The target is a VapC family toxin from a type II toxin-antitoxin system, and the binder is a 94-residue minibinder.

Target sequence: MKRLRSLTLDSNIFISEVKGDETYSDECGALISRIGVNFFLVEPALVLTEVGNAVGRNINLKAAEEEVDALLRMISVLIPCDKGFCVKAGLTGVEYDVYSADSLYLQAAISFKSVLVSLDEEFINKIKAKEPPIEVYHVKDFPYQQS

Starting binder: MSEEELELLKFALESMESASERLEFLLLYVLTQSGDDEELFNRLAQFADEHLGVKVVKISENVYAAQIPGEEPVYAERRGDEVFELTEEEAEEQ

Folding the sequences together gives this model.
């Protein structure tokens, strides 16, 4: 019997897993390993830009290309950041008092009722303060690690 | 359902390679969006039939199915706020 669930990850989850030397890198890796087993991964297309750029700057271009390719294989739903989606996300970001890039992840999660996970405590706290229609966690508090 | 939400759902389904993945995701979407709101479920099911060519039906108290003509159906069970994929045998036992 297989539980079905959607998951939206902030780019910092992928970046921390690749770097491997951060406080929550192991937790990020454990979460990522569950994709395709228990979760449909739903992401705004911006995630490709953010992960590619960060991996490239922290490691090199070849590592960035490999990571973006791996990410594309993991993503079940890659939401284009077109005019309509970006406008809706921007307005949602105003409602939750979050920055523009963060708004795209939040809107992706709201649109598909995904569990949203991030390492950014300020982002998470701002969302939770407004009683969001989705579950939101820091990776350290993610409750579905073994399901 | 808004026009923007419809376009996103159609895009999501077209992004998936297999019919079974598309049916699983659609069932997940319909069940999580509707929750225990039967009117919303019926509207989403009608929408899936008319605009996506997918029949979404309630089989029993907690068991649902999605099917594209000519493909094997996918079954799911709602347990509170969670959704579980079932085999055909498991769906028949419910």
């Amino acid at each position: 019997m297989k539980r079905l669930r959607s998951l939206t990850l902030d780019s910092n989850i992928f970046i921390s897993e690749v770097k491997g030397d951060e406080t929550y890198s192991d937790e990020c890796g454990a979460l990522i390993s569950r994709i395709g087993v228990n979760f449909f991964l739903v992401e705004p297309a911006l995630v490709l830009t953010e992960v590619g750029n960060a991996v490239g700057r922290n490691i090199n271009l070849k590592a960035a290309e490999e990571e973006v390719d791996a990410l594309l294989r993991m993503i079940s739903v890659l939401i284009p950041c077109d005019k309509g989606f970006c406008v809706k996300a921007g307005l949602t970001g105003v409602e939750y008092d979050v920055y523009s890039a963060d708004s795209l992840y939040l809107q992706a999660a709201i649109s598909f009722k995904s569990v949203l996970v991030s390492l950014d405590e300020e982002f998470i706290n701002k969302i939770k303060a407004k009683e969001p229609p989705i579950e939101v966690y820091h990776v350290k508090d993610f409750p579905y690690q073994q399901s | 359902m808004s026009e923007e939400e419809l376009e996103l759902l159609k895009f999501a389904l077209e992004s998936m390679e297999s019919a079974s993945e598309r049916l699983e995701f659609l069932l997940l979407y319909v069940l999580t969006q509707s929750g225990d709101d039967e009117e919303l479920f019926n509207r989403l099911a009608q929408f899936a039939d008319e605009h996506l060519g997918v029949k979404v039906v309630k089989i029993s108290e907690n068991v649902y199915a999605a099917q594209i003509p000519g493909e094997e159906p996918v079954y799911a069970e709602r347990r509170g706020d969670e959704v579980f994929e079932l085999t055909e045998e498991e769906a028949e036992e419910q």

The site takes in the target's N-terminal stretch from Met1 to Ser6, strand residues around Phe40 and Val77, and helical positions including Lys88, Ser111 and Phe112. All structures and effects on binding come from a model's predictions, and none is measured. Each mutant is made from, and compared with, the best design so far, called the parent. Residues belong to the binder unless marked as the target's.

Problem: What does Gln33His, in helix 2, do to predicted affinity?

Solution: Predicted affinity rises, and this mutant becomes the parent. Gln33 donates or accepts a hydrogen bond at the backbone of target Ser111. Histidine keeps that bond and also lies against target Phe112 and Lys113, although Glu82 stops packing on target Arg3. The ring probably helps by combining polar atoms with a flat packing surface.

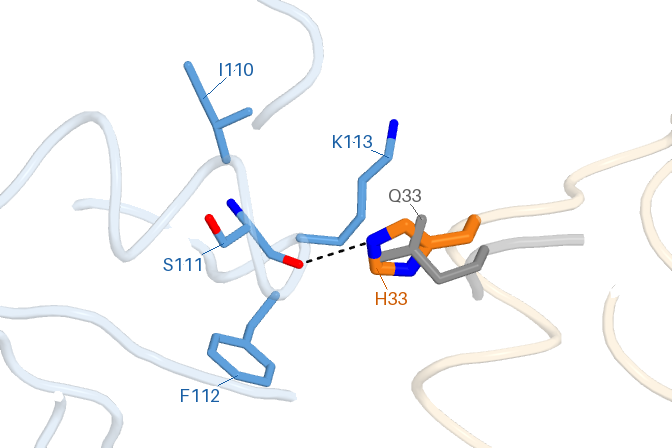
Gln33His beside target Ser111, Phe112 and Lys113, with the old side chain gray, the new one orange and the target blue. Throughout, dashed lines are the polar contacts of just the one model drawn; a bond that most other predictions lack is treated as absent in the text.

Problem: How does Phe25Lys, also in helix 2, compare with the parent?

Solution: It ranks far worse and is dropped. Phe25 sits among target Phe40, Val42, Val77 and Phe112, whereas the model cannot place the lysine mutant with confidence. Burying a charge in this hydrophobic patch is likely to be costly.

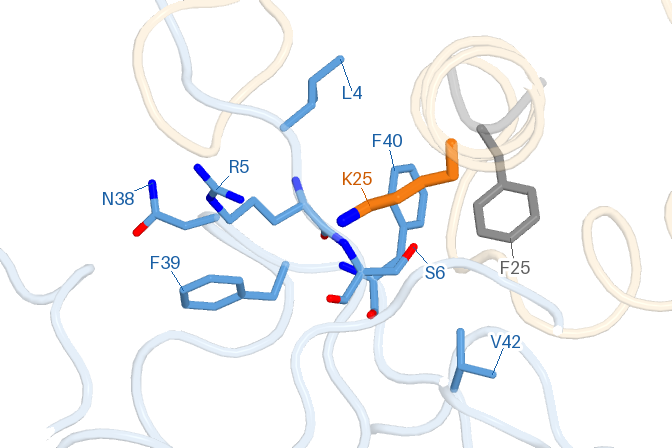
Phe25Lys, overlaid on the parent's pose, near target Phe39, Phe40 and Val42.

Problem: Glu21Arg reverses a charge early in helix 2. What follows?

Solution: Predicted affinity is higher, so Arg21 is carried forward. The glutamate only grazes target Phe40. Arginine rests against that ring and hydrogen-bonds to the backbone of target Val37, while Met16 gains contact with target Ser76. The longer side chain may simply reach the surface better.

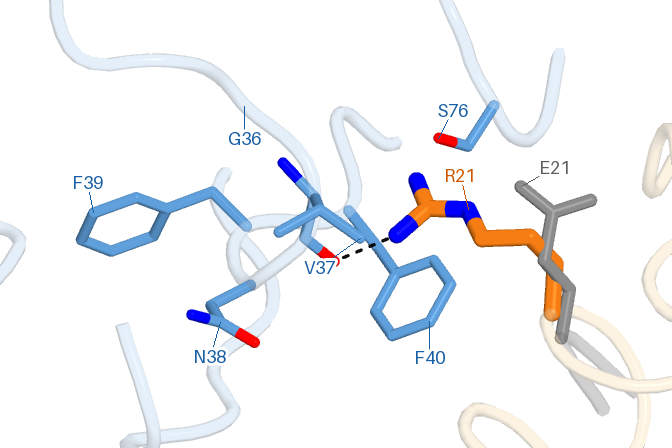
Glu21Arg near target Val37 and Phe40.

Problem: Val54Ile adds a carbon to a loop side chain. Does the ranking change?

Solution: The mutant ranks better and is the new parent. Neither side chain has a lasting contact with the target, though Glu24 now packs against target Leu4. A small adjustment within the binder could be responsible, but the contacts do not establish a cause.

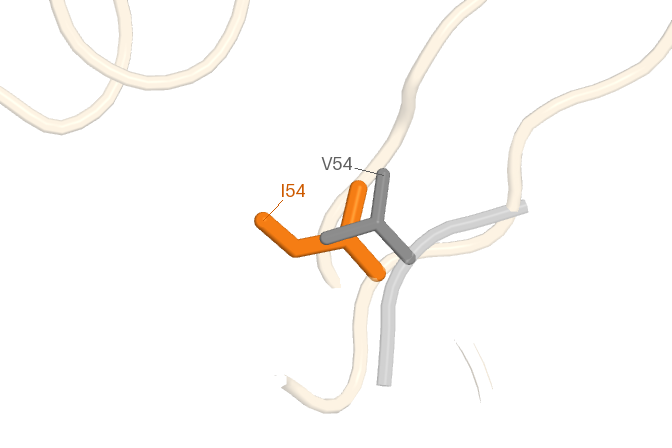
Val54Ile, with no target residue close enough to draw.

Problem: What is the effect of neutralizing a helix 2 residue with Glu24Gln?

Solution: Predicted affinity is about the same, and Glu24 stays. Glutamine gives up the salt bridge to target Lys2 and the contact with target Leu4, but still touches target Phe40. Elsewhere, Glu90 gains a hydrogen bond to the backbone of target Met1. The salt bridge seems dispensable, or else its loss is offset.

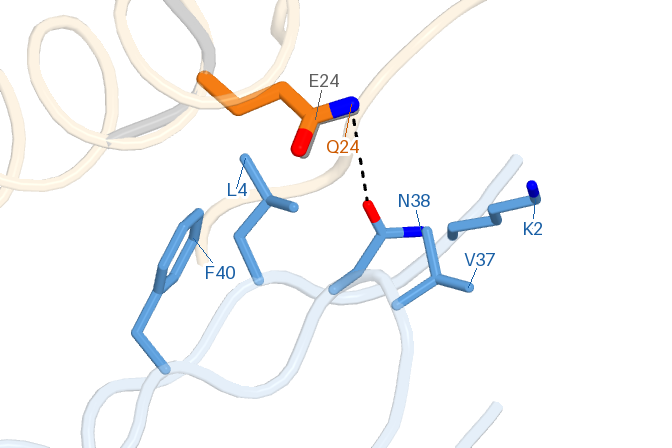
Glu24Gln near target Lys2, Leu4 and Phe40.

Problem: Glu82Asp shortens an acidic side chain in strand 4. How does it fare?

Solution: It ranks level with the parent and is not adopted. Aspartate no longer packs against target Arg3, yet retains the salt bridges to target Arg3 and Arg5. Either acid appears long enough to pair with these flexible side chains.

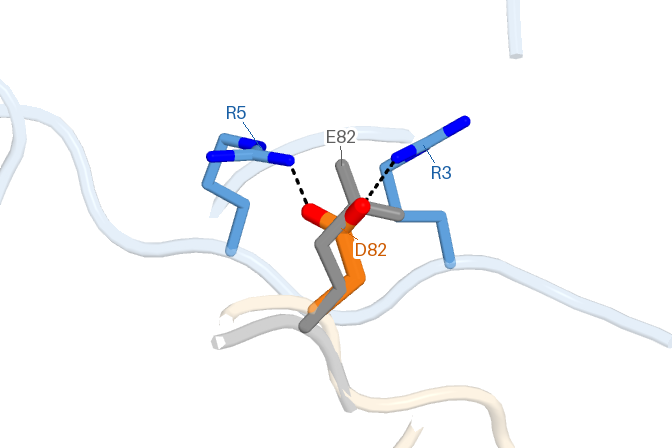
Glu82Asp with target Arg3 and Arg5.

Problem: What happens when Phe25Trp+Leu28Trp enlarges two side chains in helix 2?

Solution: By the model, the mutant is far less likely to bind, and it is discarded. In the parent, Phe25 fills the hydrophobic patch and Leu28 lies against target Leu4, Arg5 and Phe40. With the tryptophans, no reliable bound arrangement emerges. Crowding is a plausible cause, though neither substitution is tested alone.

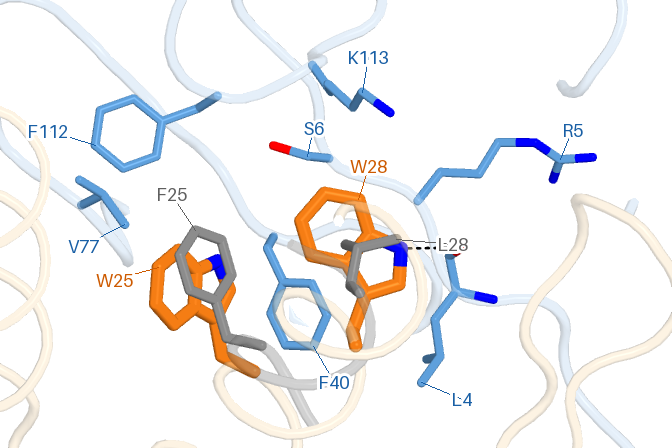
Phe25Trp+Leu28Trp near target Leu4, Phe40, Val77 and Phe112.

Problem: Leu8Phe+Glu90Val changes helices 1 and 4. Where does predicted affinity go?

Solution: It falls sharply, so the parent stands. Phe8 touches target Ile79 and Phe112 just as leucine does, but Val90 loses the glutamate's contact with target Met1. Ala12 also leaves target Phe112, while Leu28 gains target Ser6. The bulkier ring may displace helix 1, but either substitution could be responsible.

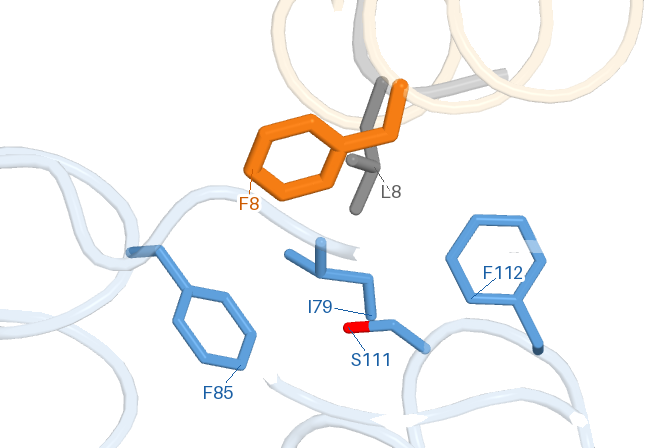
Leu8Phe near target Ile79 and Phe112.

Problem: How does Arg21Phe+Thr32Glu, with both substitutions in helix 2, rank?

Solution: It ranks much worse and is set aside. Phe21 still meets target Phe40 and removes a positive charge from near target Lys2. Glu32 touches target Lys113 as threonine does, without forming a salt bridge. Meanwhile, Met16 loses target Phe40, and Glu82 loses its salt bridge to target Arg5. These distant losses suggest a shifted fit that cannot be assigned to one substitution.

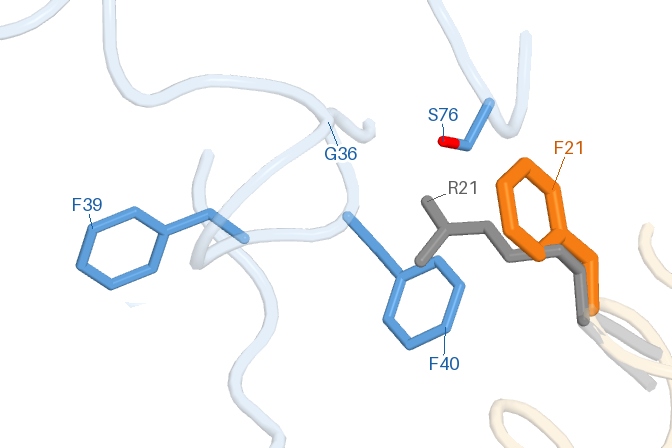
Arg21Phe near target Phe39, Phe40 and Ser76.

Problem: Met16Ser+His33Trp shrinks a loop residue and enlarges one in helix 2. What is the result?

Solution: Predicted affinity is far lower, and neither substitution is kept. Serine loses the methionine's packing on target Phe40. Tryptophan keeps contact with target Lys113 but gives up target Phe112 and the hydrogen bond to target Ser111. Ala12 also parts from target Phe112, and Glu24 from target Lys2 and Leu4, although Phe84 gains target Lys2. Both substitutions remove contacts, so either or both may matter.

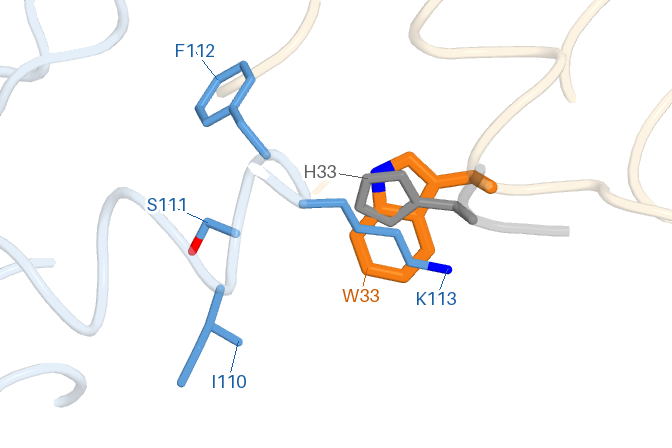
His33Trp beside target Ser111, Phe112 and Lys113.

Problem: Does Ile59Leu, in strand 1, alter predicted affinity?

Solution: It is essentially unchanged, and Ile59 remains. Neither isomer makes a persistent contact with the target, and their similar size and hydrophobicity probably suit the binder equally well.

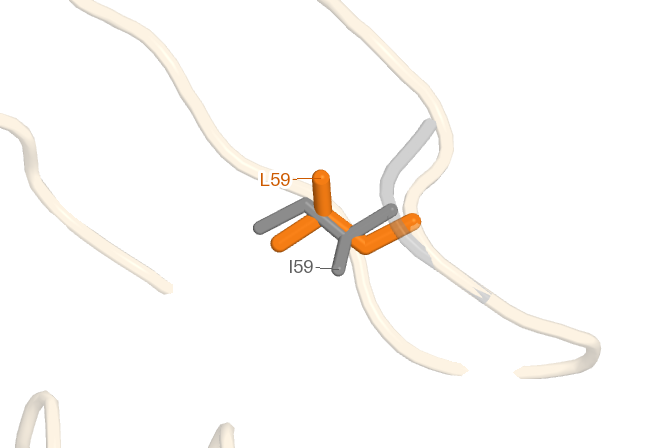
Ile59Leu, with no target residue within drawing range.

Problem: Val83Trp puts a large ring on strand 4. How does the model respond?

Solution: The mutant is about as likely to bind, by the model, and is not retained. Tryptophan loses valine's packing against target Leu4, but the backbone hydrogen bond between the two positions survives. Asp81 gains a backbone hydrogen bond to target Arg5, while Glu82 loses its salt bridge to that arginine and touches target Tyr144. Strand pairing through the backbone may explain the tolerance.

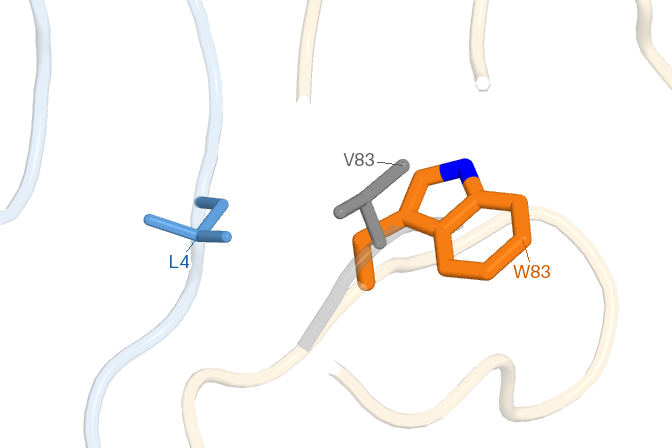
Val83Trp beside target Leu4.

Problem: What comes of Tyr29Leu, an aromatic-to-aliphatic substitution in helix 2?

Solution: Predicted affinity falls steeply, so Tyr29 is retained. Both residues touch target Phe112, and the contacts alone do not explain the drop. Tyrosine's broad ring may cover the phenylalanine better, or support the binder's own fold.

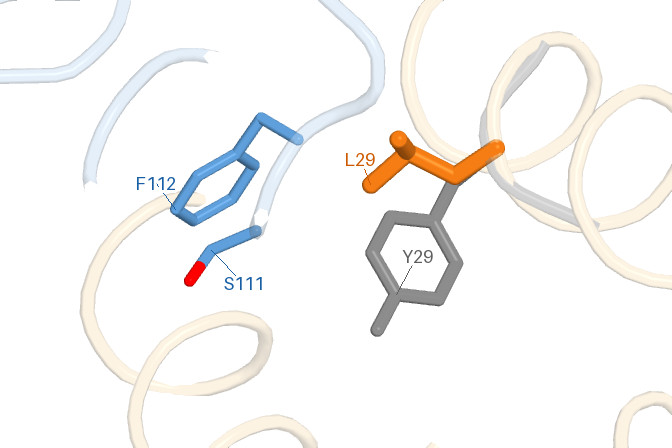
Tyr29Leu near target Ser111 and Phe112.

Problem: How does Leu86Phe, in the loop after strand 4, compare?

Solution: The ranking hardly moves, and the parent is kept. Either side chain rests on target Met1, and in the mutant Glu90 gains a hydrogen bond to that residue's backbone. A flexible terminal methionine can probably accommodate hydrophobic partners of different shapes.

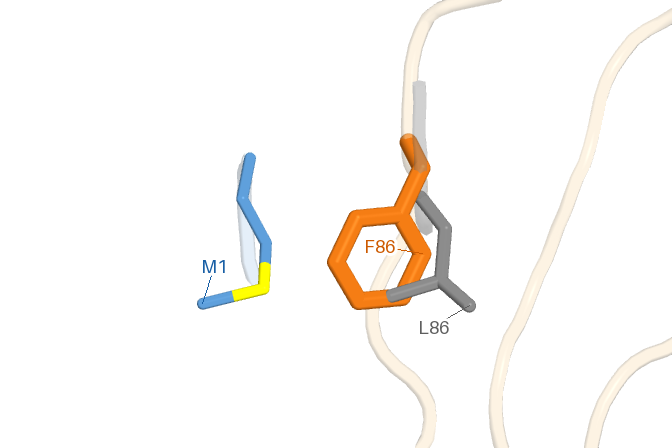
Leu86Phe beside target Met1.

Problem: Glu5Asp+Ala19Pro alters helix 1 and the start of helix 2. What does the model predict?

Solution: The mutant is more likely to bind, by the model, and becomes the parent. Asp5 preserves the salt bridge to target Lys88, position 19 has no stable target contact before or after, and Leu8 loses target Ile79. These contacts do not account for the gain. Proline often suits the first turn of a helix and might steady it, but the two substitutions are not separated.

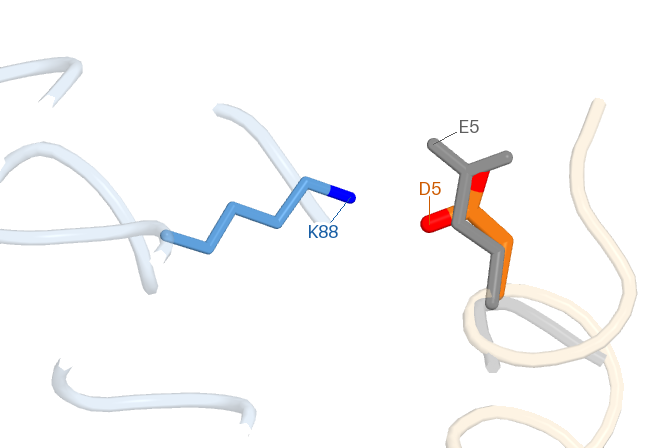
Glu5Asp with target Lys88.

Problem: What does Phe84Met+Glu90Asp, in strand 4 and helix 4, do to the ranking?

Solution: It leaves the ranking much as it is, and the pair is not carried forward. Met84 keeps phenylalanine's contacts with target Met1 and Arg3 and adds target Lys2. The shorter Asp90 only brushes target Met1, where glutamate packs against it. The effects may each be small, or they may cancel.

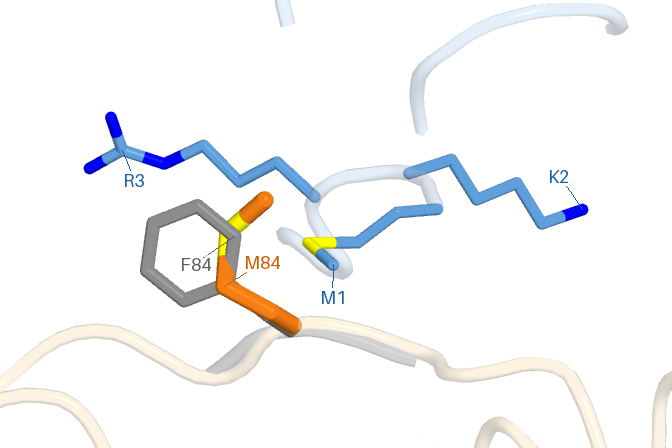
Phe84Met near target Met1, Lys2 and Arg3.

Problem: Arg21Lys exchanges one basic residue for another in helix 2. Does it matter?

Solution: Predicted affinity holds steady, and Arg21 stays. Lysine also packs on target Phe40, despite bringing its charge near target Lys2. In this parent, arginine no longer shows its earlier hydrogen bond to target Val37, which suggests that a long, basic side chain matters more than that particular bond.

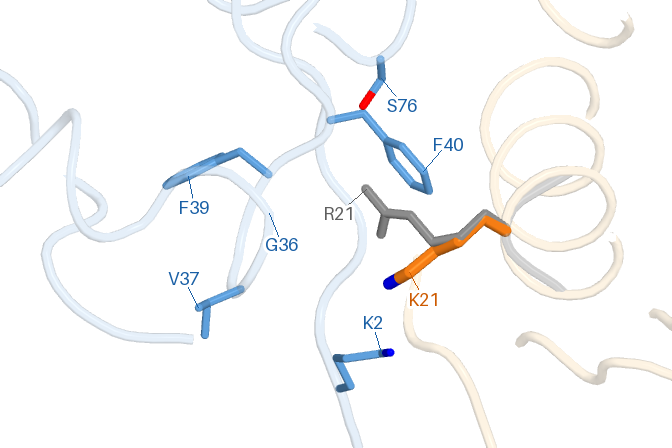
Arg21Lys near target Lys2, Val37 and Phe40.

The best design overall carries Glu5Asp+Ala19Pro+Glu21Arg+Gln33His+Val54Ile. It ranks far better than the starting binder, and the model is confident in its interface.

Final binder: MSEEDLELLKFALESMESPSRRLEFLLLYVLTHSGDDEELFNRLAQFADEHLGIKVVKISENVYAAQIPGEEPVYAERRGDEVFELTEEEAEEQ

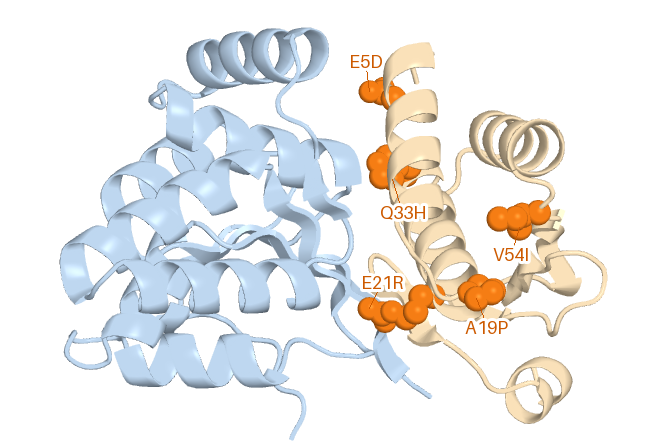
The final complex, with the target pale blue, the binder pale orange and side chains that differ from the start as orange spheres.

The predictions favor a binder that covers the hydrophobic patch formed by target Phe40, Val42, Val77 and Phe112. Phenylalanine at position 25 sits at its center, with Leu8, Ala12, Met16 and Leu28 around it and tyrosine preferred to leucine at 29. At the rim, they favor histidine at 33, which both packs and bonds to the backbone of target Ser111, and arginine or lysine at 21 against target Phe40.

Strand 4 pairs with the backbone of target Lys2 and Leu4 through positions 85 and 83, and tolerates more side-chain variation. Either acid serves at 82, facing target Arg3 and Arg5, and at 5, facing target Lys88. Ile54 and Pro19 are worth keeping despite lying off the interface, although the proline is tested only alongside Asp5.

The clearest things to avoid, by the model, are a buried charge at 25 and leucine in place of Tyr29. New bulky aromatics at 8, 21, 25, 28 and 33 also call for caution, though the evidence against each comes only from double mutants.